# A helical minibinder against a cyanobacterial DUF433 protein

A helix-borne tryptophan lay amid the binding site, between a glycine-rich loop and a stretch of nonpolar side chains. It belonged to the target, a DUF433 domain-containing protein from Cyanophyceae, and the starting binder was an 86-residue helical miniprotein.

Target: MNAKLVNSLVQIIESLTPEEQSLLFERLHNNTIQVTPGVCGGQPRIRNTRIPVWTLVAFRQQGADDEELLRNYPTLNPADLSATWLYYEQHREECDRVIASLNEDRDD

Starting binder: QRRRRRRRRRRRRERRKELFRKFLRLFMKFHVFLDRLRKANEELAQKLEKRFDELFEAYLEGKISPREFMIEFQRLMLEFEQEFEQ

Structure prediction before any mutation:
């Protein structure tokens, strides 16, 4: 880990206006969560992976923590998970509906 | 009768939890396999992605049931795993 680089980035971010900080975080989250018609059924996914937000949320609801998820999904990084949890908080109803639909017993 | 009804509900709930965990594990295996496939054979990976997208979209549109989706997803995984190992 490059702590000197991280400290420098923090100083740069703290020098931004509140509006600039908001734009930076919006840009970072928009780049992390992608929605593309016809890809993963149009579900939000992590960057260019095929890993949907709903899948990660479902694993977390089953008791998985971030460390377990990162071990099982080597393509992901901690920022991906942070963006996922923030996206979920903003889109809970949509995500919960997909999870509930896939978890339903419909063989009646 | 009340006790019997509670046991039936409990068994259904536990079965749903077990099925969903298997489903999540299948999705995990899919993503891990797809990542490996992309590194080794991009054309085959694109085929798998297309087949999965069609299958999942059919499910979301209500054209196939969750059970049918699970069966077809498992078949798709086996097909591509076998092709990759050849």
């Amino acid at each position: 880990m490059n702590a000197k680089l991280v400290n420098s980035l923090v100083q740069i971010i703290e020098s931004l206006t509140p509006e600039e900080q908001s734009l930076l975080f919006e840009r970072l989250h928009n780049n992390t969560i992608q929605v593309t018609p016809g890809v993963c059924g149009g579900q939000p996914r992590i960057r260019n992976t095929r890993i949907p937000v709903w899948t990660l949320v479902a694993f977390r609801q089953q008791g998985a923590d971030d460390e377990e998820l990162l071990r099982n999904y080597p393509t992901l990084n901690p920022a991906d998970l942070s963006a996922t949890w923030l996206y979920y908080e903003q889109h809970r109803e949509e995500c919960d509906r997909v999870i509930a639909s896939l978890n339903e017993d419909r063989d009646d | 009768q009340r006790r019997r009804r509670r046991r039936r509900r409990r068994r259904r709930r536990e079965r749903r939890k077990e099925l969903f965990r298997k489903f999540l594990r299948l999705f995990m295996k899919f993503h891990v396999f797809l990542d490996r496939l992309r590194k080794a054979n991009e054309e085959l990976a694109q085929k798998l992605e297309k087949r999965f997208d069609e299958l999942f979209e059919a499910y979301l549109e209500g054209k196939i049931s969750p059970r049918e989706f699970m069966i077809e997803f498992q078949r798709l995984m086996l097909e591509f795993e076998q092709e990759f190992e050849q």

All structures and outcomes here were computed, and none was confirmed by experiment. Each mutant was built on and compared with the template, the best design up to that point. Substitutions always refer to the binder.

## Around the target's R50 and W54

With H31W+D35Y+D53Y+F56Y, the binder was predicted to hold the target less firmly. In the template, binder H31 hydrogen-bonded to the target's Y73 and R50 backbone, and D35 to its T75. Binder D53 formed a salt bridge with R50, while F56 rested against target C40 and W54. The mutant could not be placed reliably, perhaps because bulky rings had displaced those polar links.

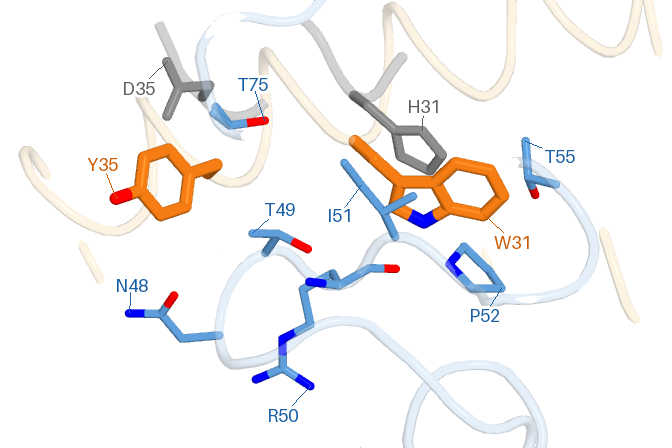
H31W and D35Y near target R50, I51 and T75, with old side chains gray, new ones orange and target residues blue. Each close-up shows one of several predicted models, with close polar atoms joined by dashes; some don't hold up in repeat predictions, and the text doesn't count them.

With H31I+E49D, the binder was expected to bind less tightly. Isoleucine could not make the histidine's hydrogen bonds, and aspartate shortened a side chain that had lain against target R50. No dependable pose emerged to show which mattered.

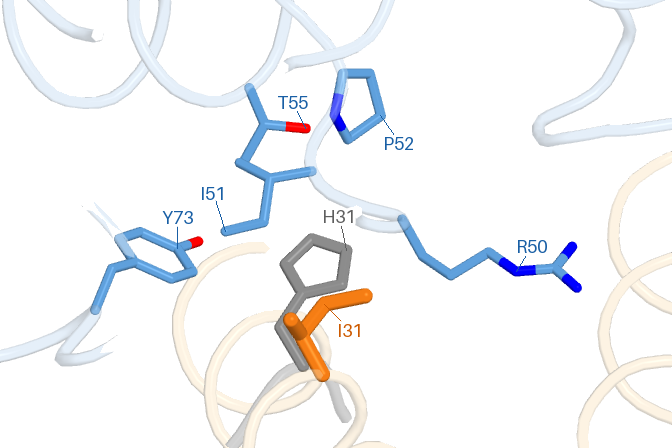
H31I beside target R50, I51 and Y73.

With F27Y+F56Y, computed binding came out weaker than for the template. Both phenylalanines had pressed against target W54. Added hydroxyls may have been awkward to bury together, but the mutant's placement was uncertain.

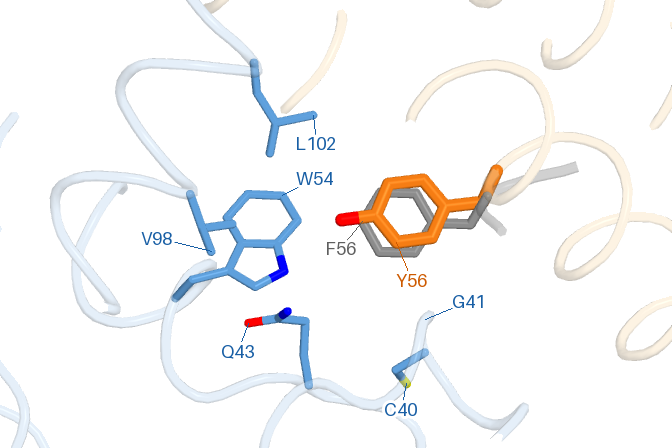
F56Y among target C40, G41 and W54.

As a variant of the template, F23V+E49W+F56Y+L60F was modelled as an about equally effective binder, in a shifted pose. Binder V23 lost touch with target L102, while W49 still leaned on R50. Binder Y56 hydrogen-bonded to target W54 and the C40 backbone, and F60 reached beyond G41 to Q43, V98 and L102. Gains and losses apparently balanced, so tyrosine at 56 was tolerable in this setting. The template stayed.

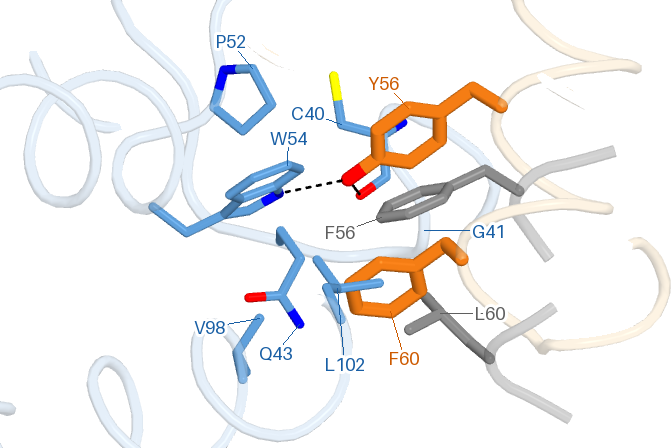
F56Y and L60F near target C40, W54, V98 and L102.

## The target's helical face and glycine-rich loop

With R15H+L24G, predicted affinity fell sharply, and no pose was trustworthy. Binder R15 had only grazed target D107, whereas L24 had nestled against A58 and F59. Glycine removes that nonpolar bulk and tends to destabilize helices, making it the likelier cause.

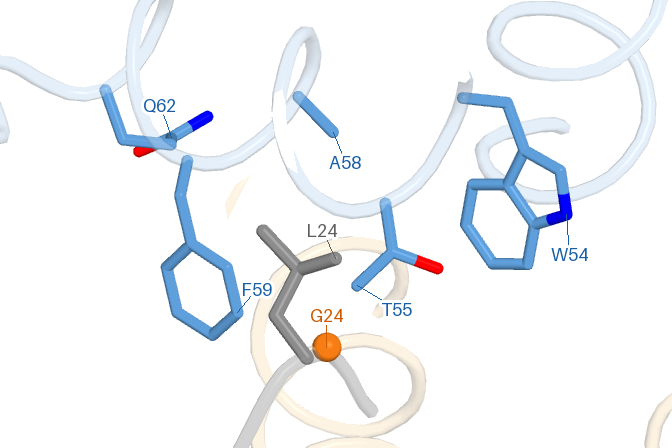
L24G near target A58 and F59, with the mutant laid onto the template's pose.

With F20N+P66L, the binder held the target less firmly in the model, without a settled position. Binder F20 had spanned target A58, I99, L102 and N103, while P66 was peripheral. A small, polar asparagine probably covered that largely hydrophobic patch poorly.

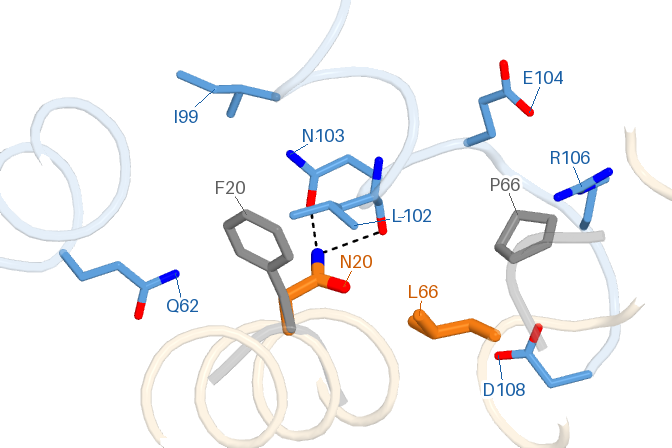
F20N and P66L with target I99, L102, N103 and R106.

With E49A+D53T, the binder was expected to bind far less tightly. Both acids had contacted target R50, and D53 had also touched V39 and hydrogen-bonded to the C40 backbone. The pose became unreliable, plausibly because the arginine had lost its negative partners.

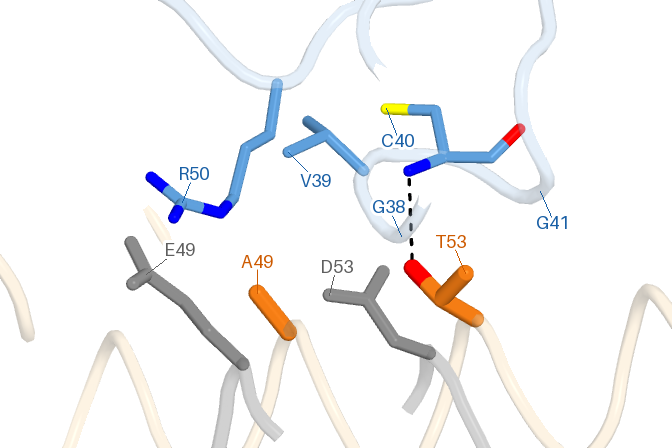
D53T and E49A beside target V39, C40 and R50.

## From the target's N72 across to L102

With F23M+V32R, predicted binding came out stronger than for the template. Binder M23 kept the phenylalanine's contact with target L102. Where V32 had merely brushed target N72, the longer arginine donated a hydrogen bond to its backbone. That bond may explain the gain, though neither substitution was tested alone. This mutant became the template.

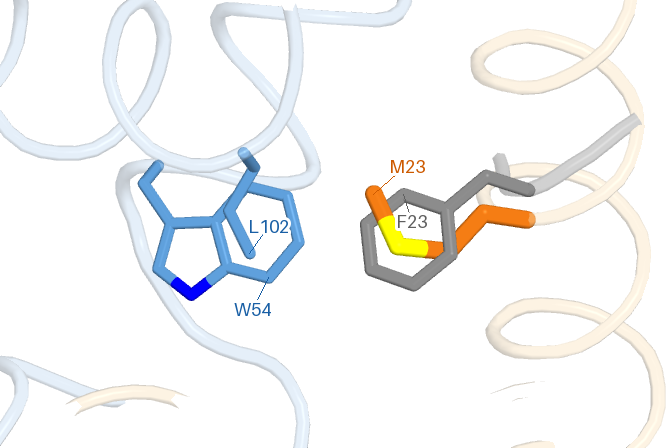
F23M beside target W54 and L102.

K17R+F27Q+H31V+Y59L was modelled as a stronger binder than its template. Binder R17 only skimmed target N103, and position 27 traded contact with W54 for T55. Binder V31 stayed against target R50, I51 and Y73 without the histidine's hydrogen bonds, and L59 stayed against L102 without the tyrosine's. Those bonds were evidently dispensable here. Smaller side chains may have seated better, but the contacts offered no clear explanation. All four substitutions were carried forward.

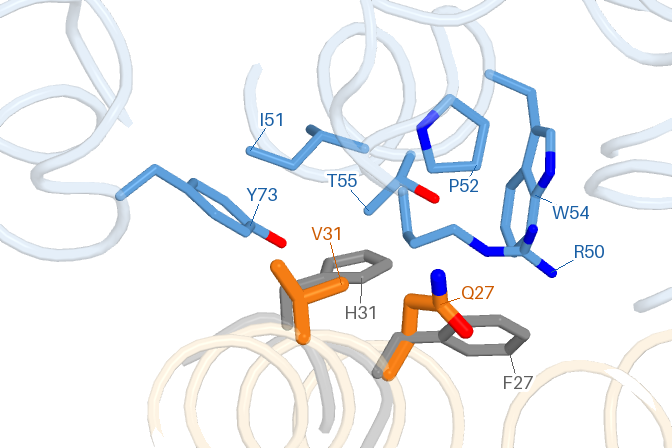
H31V and F27Q near target I51, W54, T55 and Y73.

With L24Y+F52L, computed affinity dropped steeply, leaving no credible pose. Binder L24 had fitted against target W54, A58 and F59, while F52 had scarcely reached R50. Tyrosine may have been too large for the leucine's place, although F52L could also have disturbed the binder's own packing.

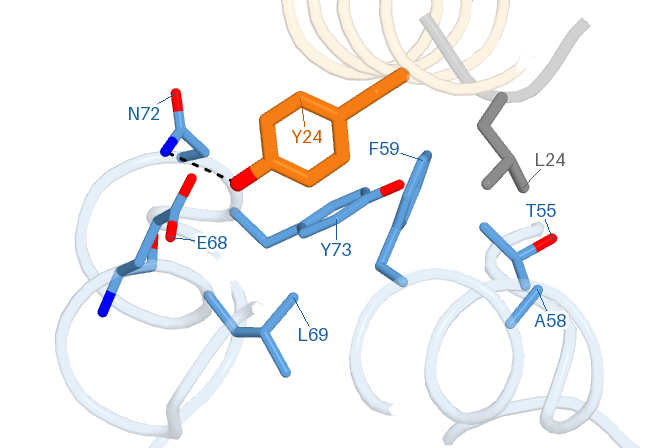
L24Y facing target T55, A58 and F59.

## The target's C40, G41 and W54

With L60K+G62A, the binder was predicted to grip the target less firmly. Binder K60 kept the leucine's contact with target G41 and added a hydrogen bond to its backbone, but F56 came away from W54. Binder A62 lost the glycine's faint contact with target R106. The new bond seemingly did not offset the lost packing, and alanine may also have strained the binder's loop.

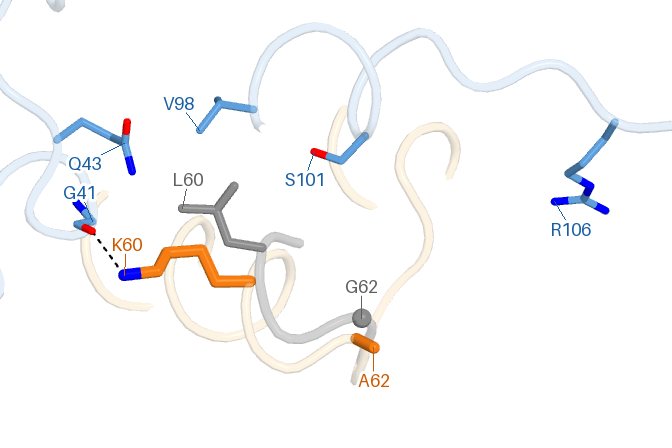
L60K and G62A with target G41, Q43 and R106.

With F56V+L60E, the binder was expected to bind much less tightly. Binder F56 had covered target C40, G41 and W54, but valine hardly reached the first two and missed the tryptophan. Binder E60 remained against G41, while D53 left target V39 and L59 left L102. A hollow beside a new charge probably loosened the binder's second helix from the target.

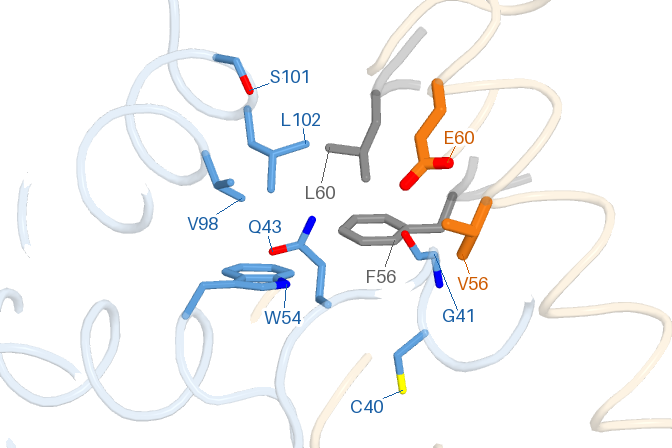
F56V and L60E near target C40, G41 and W54.

With M28V+F56M, modelled binding came out stronger than for the template. Binder V28 retained contact with target F59, N72 and Y73, and M56 with C40, G41 and W54. Binder F20 and Q27 now also met W54, and Q27 hydrogen-bonded to T55, although V31 left R50. The compact valine and flexible methionine may together have let the binder settle around the tryptophan. This mutant became the template.

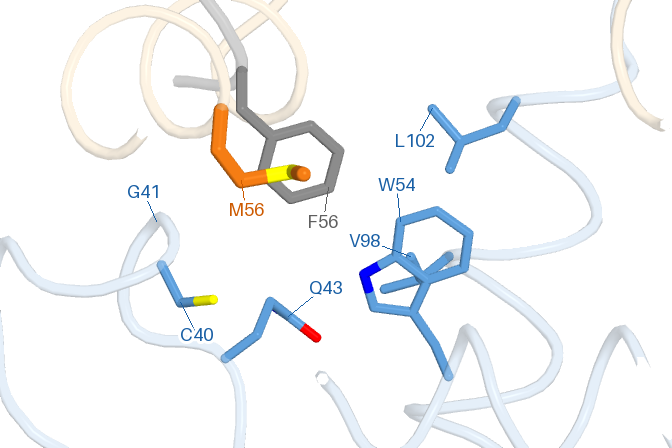
F56M against target C40, G41 and W54.

## The interface rim and the target's F59

As a variant of the template, R7G+R36A was predicted to be about as effective a binder. Neither position held a consistent target contact before or after, which likely explained the indifference. The substitutions were not kept.

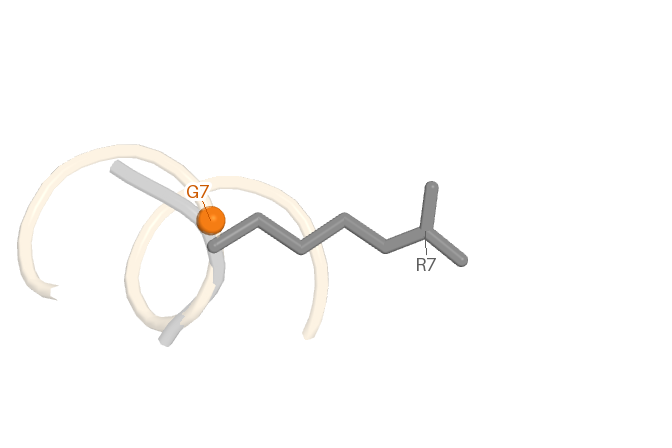
R7G, with no target residue close enough to draw.

With R16Q+E57F, predicted affinity fell. Binder R16 had formed a salt bridge with target D105 and a hydrogen bond to the N103 backbone. Neutral glutamine bonded to the L102 backbone instead and gave up the bridge, the likelier source of the loss. Binder F57 lacked even the glutamate's light contact with target G38 and G41.

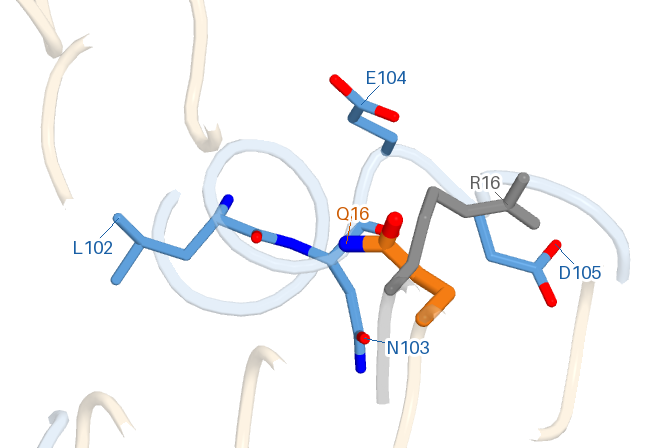
R16Q near target L102, N103, E104 and D105.

With L24I+R25Y+V31Y+R32M, the binder held the target far less firmly in the prediction. Binder I24 kept target T55 and F59 but lost A58, and Y25 lost a marginal contact with F59. Binder Y31 kept I51 but exchanged Y73 for T49 and T75. Binder M32 forfeited the arginine's hydrogen bonds to the target's R71 and N72 backbones. Altered packing and lost polar anchoring could both have contributed.

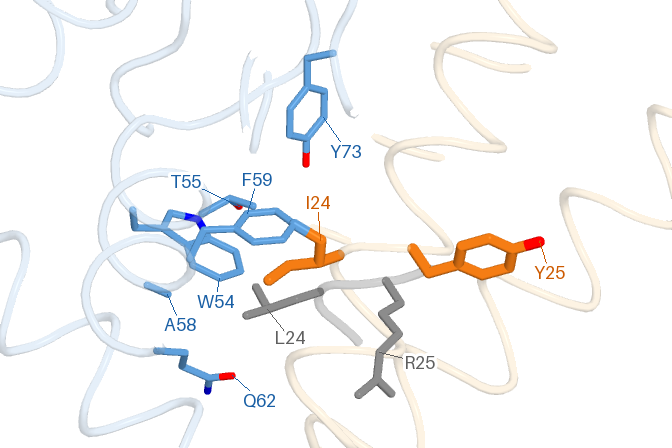
L24I and R25Y near target T55, A58 and F59.

## The whole interface

The best design was the M28V+F56M mutant, carrying K17R+F23M+F27Q+M28V+H31V+V32R+F56M+Y59L relative to the start. It was predicted to bind far better than the starting binder, with a confidently modelled interface.

Final binder: QRRRRRRRRRRRRERRRELFRKMLRLQVKFVRFLDRLRKANEELAQKLEKRFDELMEALLEGKISPREFMIEFQRLMLEFEQEFEQ

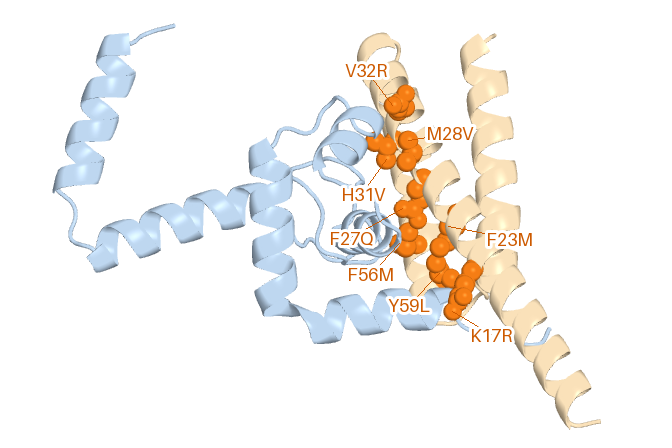
The final complex, with the target pale blue, the binder pale orange and side chains that differ from the start as orange spheres.

Substitutions always came in groups, so each preference was an inference. The predictions favored a nonpolar cover over the target's W54, A58, F59 and L102, supplied by binder F20, M23, L24, M56 and L59. Compact valines at 28 and 31 suited the surface around target Y73, with binder Q27 bonding to T55. Around this center, they favored acids at binder 49 and especially 53 for target R50, R16 for target D105, and R32 for the target's R71 and N72 backbones.

The predictions argued against replacing binder L24, even with isoleucine, and against a small polar residue at 20, tryptophan or tyrosine at 31, or removal of D53. Beside the target's C40 and G41, they favored a side chain at binder 56 long enough to reach W54, and a hydrophobic rather than charged one at 60.